Tuning a minibinder against a bacterial winged helix-turn-helix protein

The starting design is a 66-residue minibinder that lays two helices and their connecting loop against the strands of its target, a bacterial winged helix-turn-helix domain-containing protein. All structures here are predicted, and the changes in binding come from a computational assessment of them, not from measurement.

Target sequence: MTFQRTGEDVKRQLRQKDLVLEHLKTGAPLTQDMSRELYGCRHVASRISELKKDGHIILSLRNDQGCSTYLLLSDEGGRE

Starting design: MSFEDLSPRQQRIVRKIVRAFRIFRDSNAGSGMSDEEIARTVIDSMRRQVSSKDVIAIARDLIAQA

Predicted starting complex, target first:
């Protein structure tokens, strides 16, 4: 296989997922621009989707300018 | 059905929904949107993730009071 996710890519994405979750646990909103600037995460929607699959309740709002903002509503990353 | 009739967990979810509405209304996240449009968007997003119709209805009523 000449093209696959590297171990470095997997580790980065897991670290970014953890950073995104920790940001949201503070109760602060998270935008795509903030995720890129603070955590180097350019595809925050992918990390949000993974967190939702883990059982987190995450509110998503896309305003009239196409900007998405995320908020965590669950207390923890538990499956409920 | 009223807020006081909800379980403690449901009450926490309602409070978080109302808080989310206020955050979006009072920040750049809701820029260019009316309060009604923000409320509708918040409720629609929650409807996809919360199965209780009572939680959704009570949250919508409380947002309308804000």
């Amino acid at each position: 296989m000449t093209f696959q996710r590297t171990g470095e890519d997997v580790k980065r994405q897991l670290r970014q997922k953890d950073l995104v979750l920790e940001h949201l646990k503070t109760g602060a909103p998270l935008t795509q621009d903030m995720s890129r600037e603070l955590y180097g995460c350019r595809h925050v929607a992918s990390r949000i989707s993974e967190l939702k699959k883990d059982g987190h309740i995450i509110l998503s709002l896309r305003n009239d300018q196409g900007c998405s903002t995320y908020l965590l509503l669950s207390d923890e990353g538990g499956r409920e | 059905m009223s807020f006081e009739d909800l379980s403690p967990r449901q009450q926490r979810i309602v409070r978080k929904i109302v808080r989310a509405f206020r955050i979006f209304r009072d920040s750049n996240a809701g820029s260019g949107m009316s309060d009604e449009e923000i409320a509708r968007t918040v409720i629609d997003s929650m409807r996809r993730q919360v199965s209780s119709k009572d939680v959704i209805a009570i949250a919508r009523d409380l947002i309308a009071q804000a």

From the binder's first helix, Ile23 and Phe24 meet a largely hydrophobic target patch formed by Leu59, Leu61, Thr69 and Leu71, while binder Lys16 reaches the target loop carrying Leu73 and Asp75. The second helix covers the target from Ile57 to Leu61. Each candidate is built on the best design so far, called the parent, and compared with it.

1. What does Arg9→Asp + Val42→Leu do? Arg9, in the binder's first helix, grazes target Glu80, and Val42, in the second, rests on target Leu59. Result: computed binding is about level, and the parent stays. Asp9 has no lasting contact. Leu42 keeps hold of target Leu59, but binder Phe24 and Met46 lose it, so the larger side chain may simply redistribute the packing.

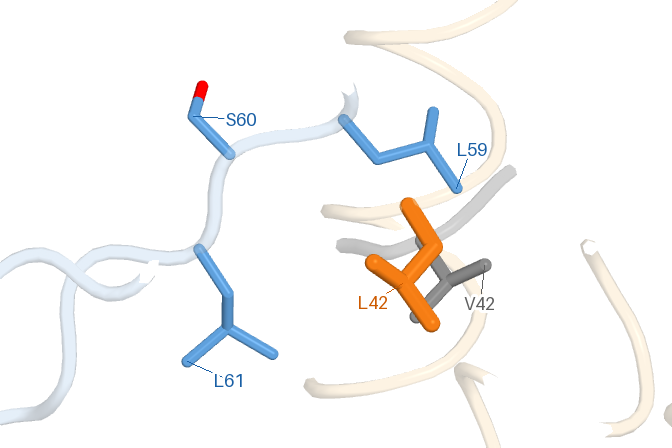
Val42→Leu beside target Leu59, Ser60 and Leu61, with the old side chain gray, the new one orange and target residues blue. The close-ups each come from a single predicted structure, whose polar contacts are dashed; the text goes by what most predictions agree on, which may be fewer bonds.

2. How does Arg12→Asn + Arg19→Ser fare? In the first helix, Arg12 has no steady partner and Arg19 only brushes target Gly27. Result: the prediction is essentially unchanged. Neither replacement engages the target, and these arginines seem to contribute little in this parent.

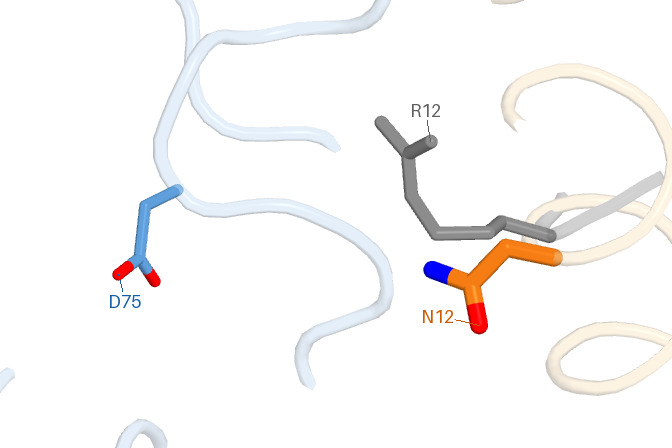
Arg12→Asn, shown with target Asp75.

3. What about Met33→Arg + Thr41→Val? Met33, in the binder's loop, lies against target Leu61 and Asn63, and Thr41, in the second helix, shares that leucine. Result: this candidate is predicted to bind more weakly. Its placement is uncertain, so the new contacts are unknown. A charge beside the leucine could be costly, though the valine may also matter.

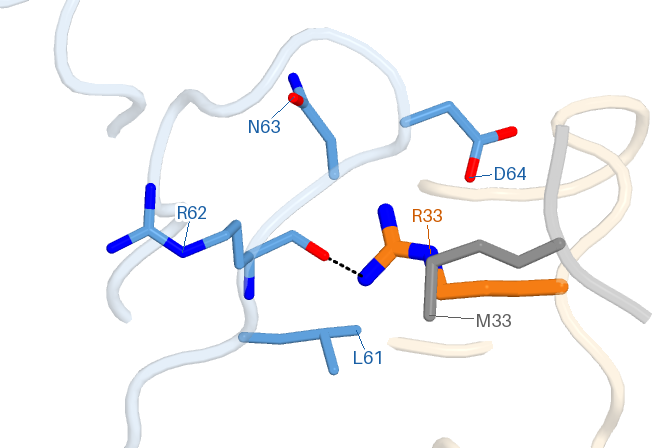
Met33→Arg near target Leu61, Arg62, Asn63 and Asp64.

4. What follows from Phe24→Leu + Gln49→Asn? Binder Phe24 spans target Leu59, Leu61, Thr69 and Leu71. Gln49, in the second helix, touches target Ile57 and hydrogen-bonds to the backbone of target Ile58. Result: computed binding goes down. No reliable arrangement emerges. Both substitutions keep the general chemistry but shorten the side chain, so shape or reach may be at fault.

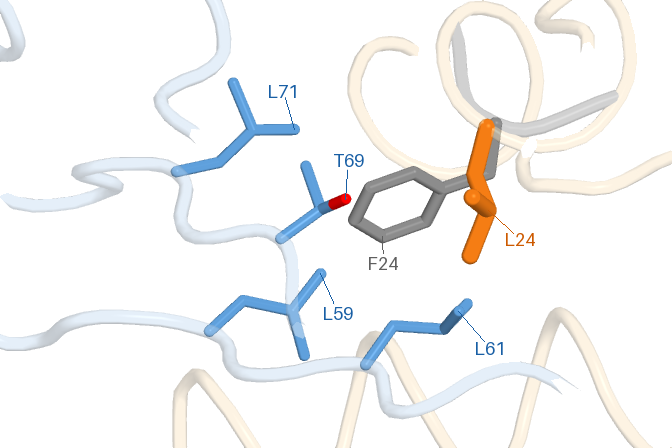
Phe24→Leu laid onto the parent's pose, among target Leu59, Leu61, Thr69 and Leu71.

5. How does Phe24→Ser + Glu37→Ala compare? The phenylalanine covers the target's leucine patch, while Glu37, in the second helix, has no regular target contact. Result: the pair comes out far behind in the prediction. The binder has no dependable placement, plausibly because a small, polar serine leaves those leucines uncovered.

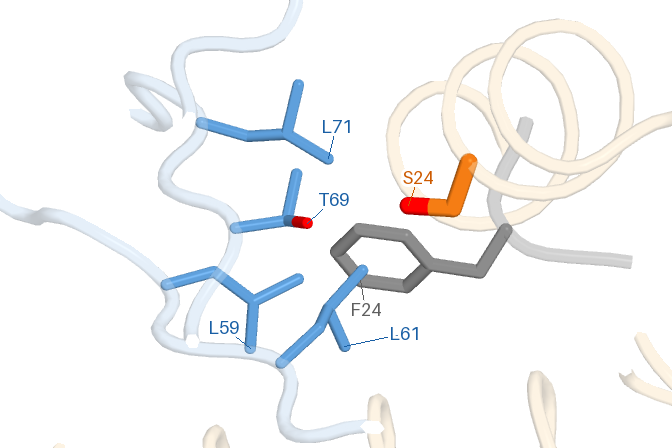
Phe24→Ser facing target Leu59, Leu61, Thr69 and Leu71.

6. What happens with Lys16→Ala + Phe24→Tyr? Binder Lys16 leans on target Leu73, hydrogen-bonds to its backbone and forms a salt bridge with target Asp75. Binder Phe24 sits on the leucine patch. Result: predicted binding weakens. The modelled complex is doubtful. Alanine cannot make lysine's polar bonds, and tyrosine brings a hydroxyl to an oily surface, so either could be responsible.

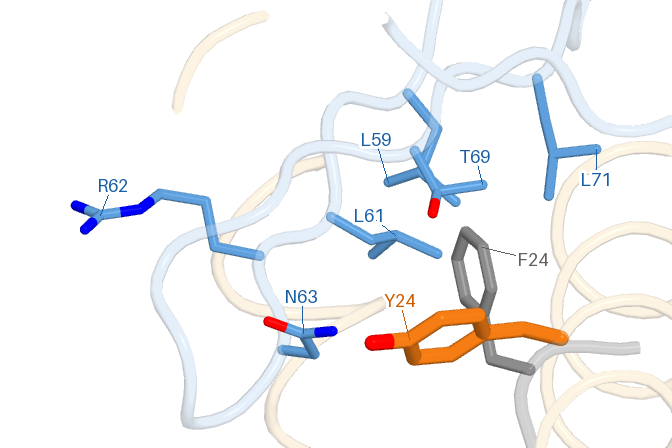
Phe24→Tyr with target Leu59, Leu61, Asn63, Thr69 and Leu71.

7. Where does Ala29→Gln + Met46→Trp land? Ala29, in the binder's loop, touches target Thr69, and Met46, in the second helix, nestles among target Ile57, Leu59 and Leu73. Result: computed binding drops sharply. With no trustworthy structure, crowding is only a guess, but both substitutions add bulk where the surfaces already meet.

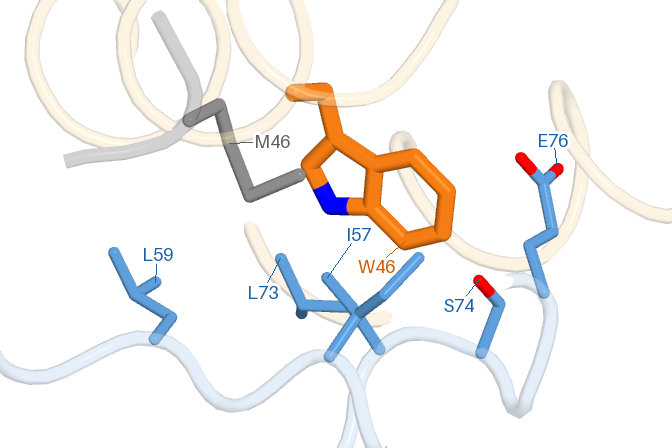
Met46→Trp beside target Ile57, Leu59 and Leu73.

8. What comes of Ile23→Ser + Ser45→Thr? Binder Ile23 rests on target Leu71, while Ser45, in the second helix, skims target Ile58, Leu59 and Ser60. Result: the candidate falls behind in the prediction. How it docks is unclear. Losing hydrophobic cover for the target's Leu71 is a reasonable explanation, although the threonine's effect cannot be separated.

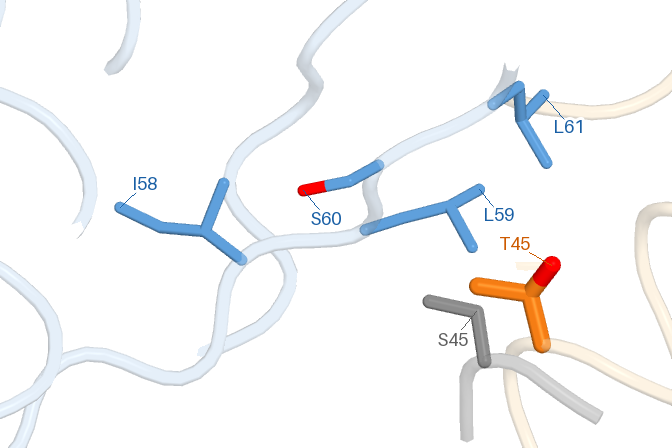
Ser45→Thr alongside target Ile58, Leu59, Ser60 and Leu61.

9. And Ile38→Leu + Val42→Tyr? These second-helix residues sit against target Leu61 and Leu59, respectively. Result: the design is predicted to bind much more weakly. Its contacts cannot be read reliably. Since leucine is tolerated at binder position 42 in candidate 1, tyrosine may exceed the available room, though reshaping position 38 could contribute.

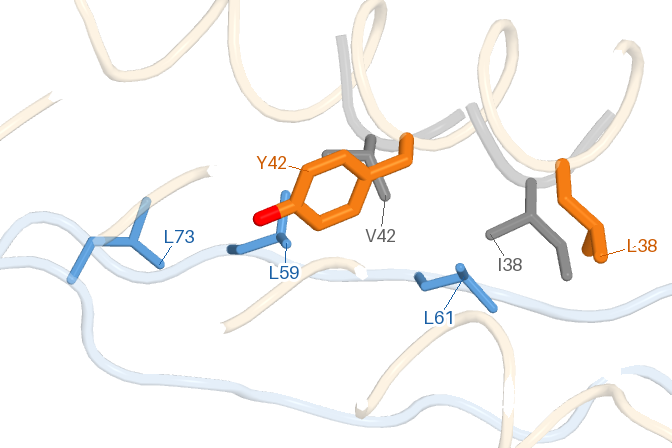
Ile38→Leu + Val42→Tyr laid onto the parent's pose, with target Leu59, Leu61 and Leu73.

10. What is the effect of Arg12→Lys + Ala20→Leu? In the first helix, Arg12 has no stable target contact, and Ala20 lightly touches target Leu59 and Leu71. Result: computed binding goes down steeply. The prediction settles on no clear complex. Lysine is a mild change, so the likelier cause is leucine wedging the helix away from the strands.

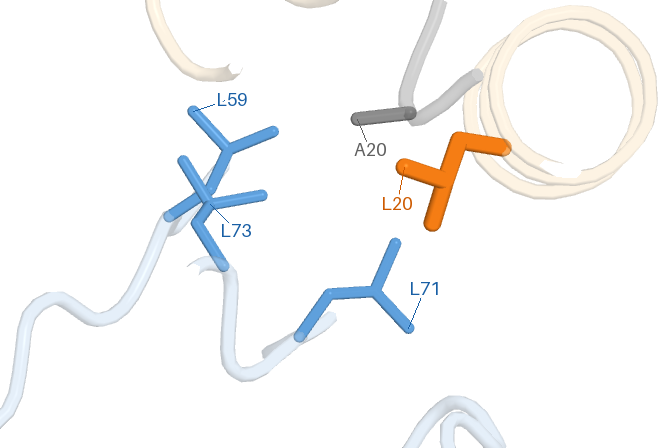
Ala20→Leu opposite target Leu59, Leu71 and Leu73.

11. How does Phe24→Asp + Glu37→Asp turn out? Binder Phe24 lies across the target's leucines, and binder Glu37 lacks a steady partner. Result: this pair trails far behind in the prediction. No credible docking appears. Burying a carboxylate among leucines would strip away its water without compensation, which probably matters more than shortening the glutamate.

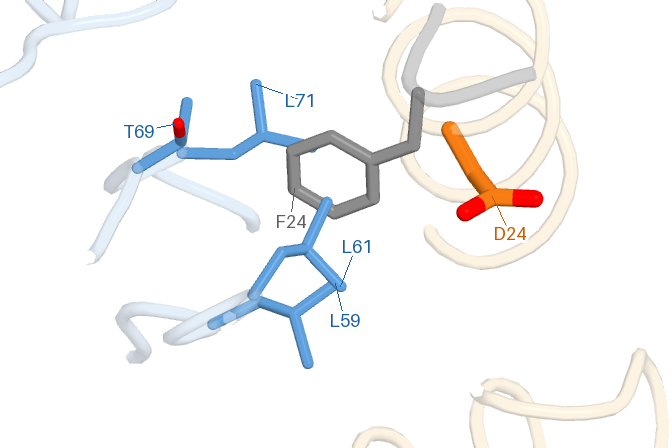
Phe24→Asp among target Leu59, Leu61, Thr69 and Leu71.

12. What does Phe24→Ile + Ala29→Gly bring? The binder's phenylalanine covers the leucine patch, and its loop alanine meets target Thr69. Result: predicted binding holds about steady, so the parent is kept. Ile24 reaches the same target residues as the ring, while Gly29 makes only glancing contact. An aromatic ring thus seems dispensable if another hydrophobic side chain fits.

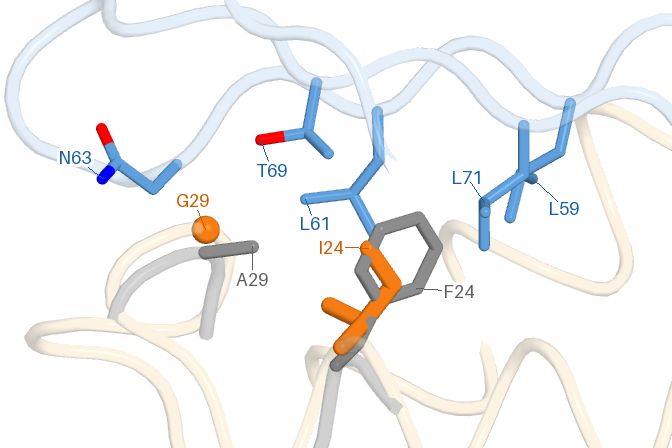
Phe24→Ile + Ala29→Gly with target Leu59, Leu61, Asn63, Thr69 and Leu71.

13. What about Lys16→Trp + Thr41→Trp? Binder Lys16 bonds to target Leu73 and Asp75, and binder Thr41 touches target Leu61. Result: computed binding declines. The structure is too uncertain to show why. Tryptophan removes the charge at position 16 and may be awkwardly large at either site.

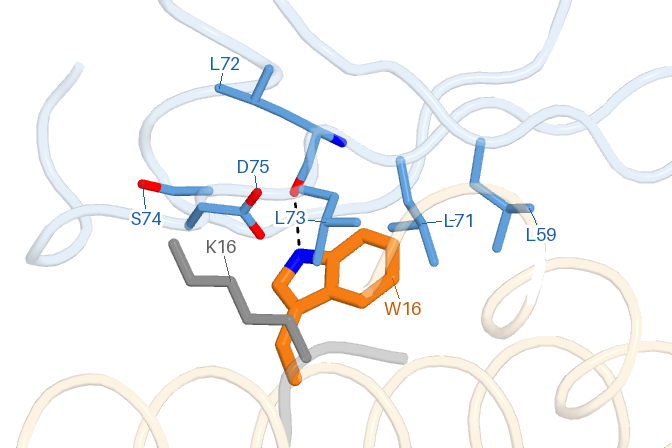
Lys16→Trp near target Leu71, Leu72, Leu73, Ser74 and Asp75.

14. How does Lys16→Arg + Arg19→Gln fare? The lysine pairs with target Asp75 and the backbone of target Leu73, while the arginine just reaches target Gly27. Result: the candidate is predicted to bind far more tightly and becomes the parent. Arg16 lies against target Leu73 and hydrogen-bonds to the backbone of target Leu72, without the salt bridge. Gln19 has no steady contact, and binder Ile17 now meets target Leu59 and Leu73. Arginine's reach and broad hydrogen-bonding tip may suit this backbone, though neither substitution is tested alone.

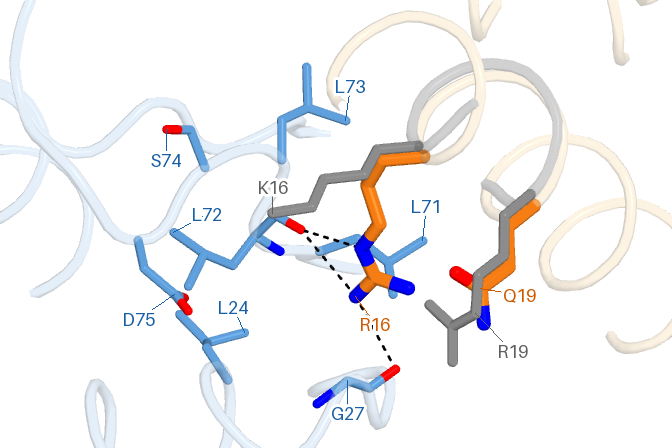
Lys16→Arg + Arg19→Gln with target Gly27, Leu72, Leu73 and Asp75.

15. What happens with Met33→Asn + Gln49→Trp? In this parent, Met33 touches target Asn63 and Asp64, and Gln49 touches target Lys52 and Ile57. Result: computed binding goes up, and both substitutions carry forward. The binder shifts, with Asn33 resting on target Leu61 and hydrogen-bonding to the backbone of target Arg62. Trp49 spreads over target Ile57, Leu73 and Ser74 and bonds to the target backbone at Gly78 and Glu80. Its broad ring plausibly helps gather the target's tail against the binder, although the asparagine may share the credit.

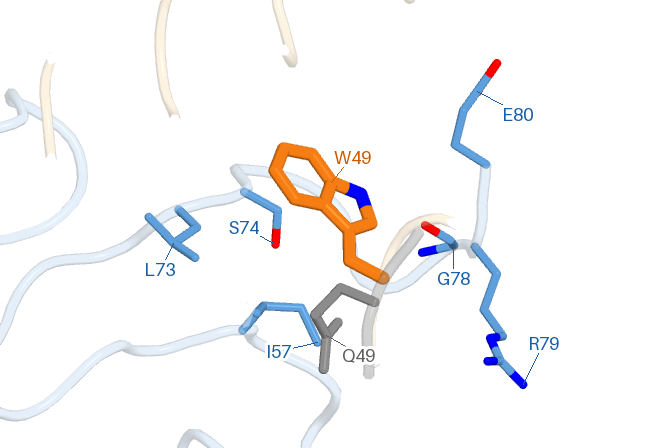
Gln49→Trp, with the old binder laid onto the new pose, beside target Ile57, Leu73, Ser74, Gly78 and Glu80.

16. Where does Thr41→Gln + Trp49→Gln land? Binder Thr41 now only skims target Leu59, Ser60 and Leu61, while binder Trp49 bridges target Ile57 and the tail. Result: the design comes out far behind in the prediction. Gln41 gains contact with target Leu61 and the backbone of target Arg62, and Gln49 settles by target Lys52, Ile57 and Ile58. Position 49 lets go of the tail, and binder Arg9 and Ile13 lose target Glu80, which points to the missing tryptophan without proving it responsible.

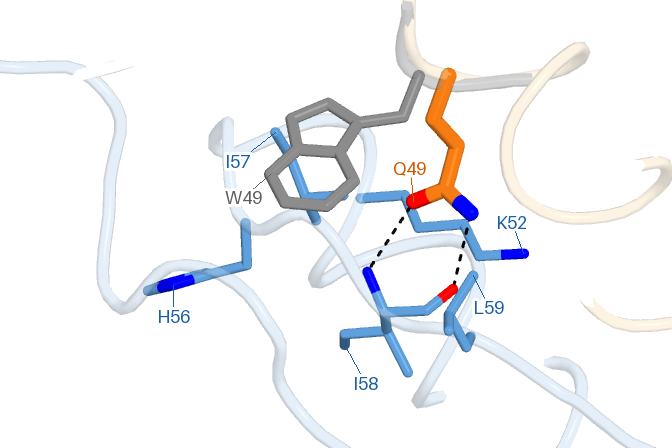
Trp49→Gln, with the old binder laid onto the new pose, near target Lys52, Ile57 and Ile58.

17. What follows from Ile17→Ala + Gln19→Arg? In the first helix, Ile17 leans on target Leu73, and Gln19 has no lasting partner. Result: this candidate comes out ahead in the prediction and takes over as parent. Ala17 hardly reaches the leucine, but Arg19 lies against target Gly27 and hydrogen-bonds to its backbone. Binder Arg16 gives up its own bond to that glycine and gains bonds to the target backbone at Leu73 and Ser74. The smaller alanine may give Arg16 room while Arg19 takes over the glycine.

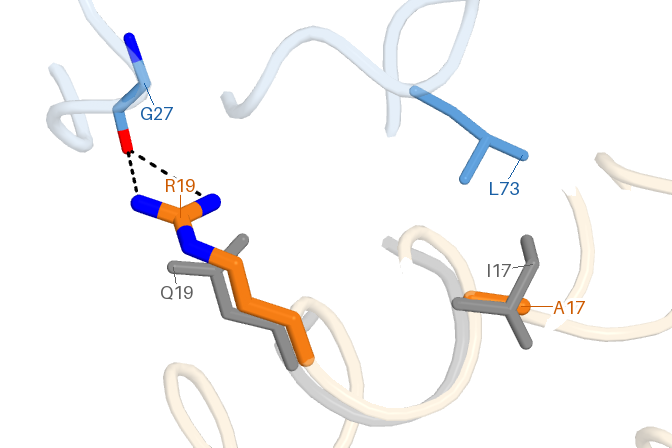
Ile17→Ala + Gln19→Arg with target Gly27 and Leu73.

18. What does Ile23→Arg + Asn33→Gln do? Binder Ile23 sits against target Pro29 and Leu71, and binder Asn33 engages target Leu61 and Arg62. Result: the pair is predicted to bind more weakly, and the parent stays. Gln33 keeps the asparagine's contacts. Arg23 holds target Leu71 but not Pro29, and bonds to the backbone of target Gly27, which binder Arg19 loses. The arginines may be competing for one site.

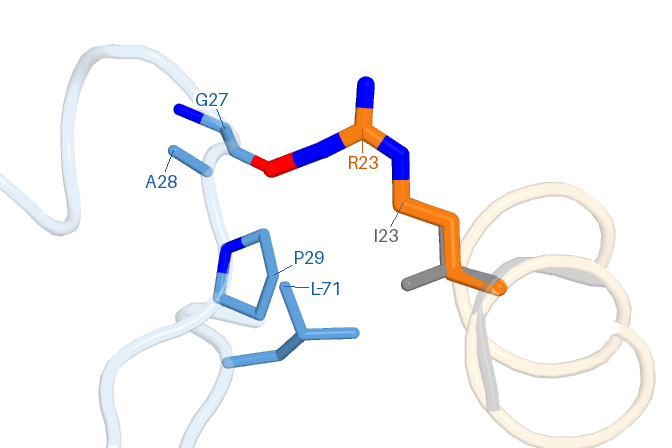
Ile23→Arg beside target Gly27, Ala28, Pro29 and Leu71.

The best design overall is candidate 17, which is predicted to bind far more tightly than the start and has a confidently modelled interface. It carries Lys16→Arg + Ile17→Ala + Met33→Asn + Gln49→Trp, with position 19 back at arginine.

Final design: MSFEDLSPRQQRIVRRAVRAFRIFRDSNAGSGNSDEEIARTVIDSMRRWVSSKDVIAIARDLIAQA

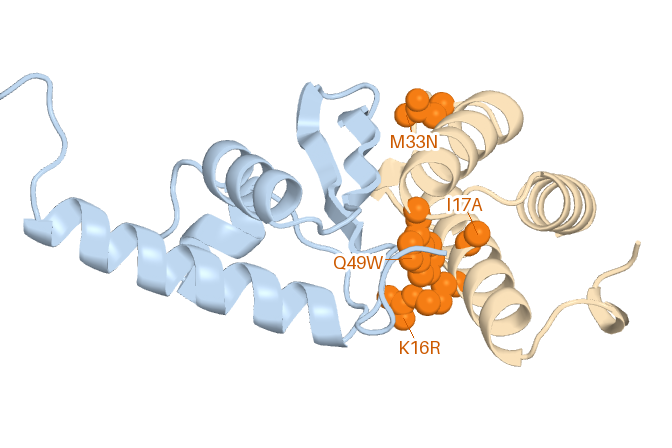
The final complex, with the target pale blue, the binder pale orange and the side chains that differ from the start as orange spheres.

For this target, the predictions favor a closely fitted hydrophobic center. Binder Ile23 and a phenylalanine or isoleucine at position 24 cover the leucine-rich strands, supported by Ile38 and a medium-sized aliphatic residue at 42. Small side chains at binder positions 17, 20 and 29 appear to suit the close approach.

Around that center, the predictions favor hydrogen bonds to the target's backbone: binder Arg16 to target Leu73 and Ser74, binder Arg19 to target Gly27, and binder Asn33 to target Arg62. Tryptophan at binder position 49 links target Ile57 to the tail, where binder Arg9 and Arg12 supply positive charge for the acidic residues.

The predictions disfavor serine or aspartate at binder position 24, polar replacements at 23, loss of the long basic side chain at 16, added bulk at 20 or 29, large rings at 42 or 46, and giving up Trp49. Because every candidate changes two residues, each of these preferences remains an inference.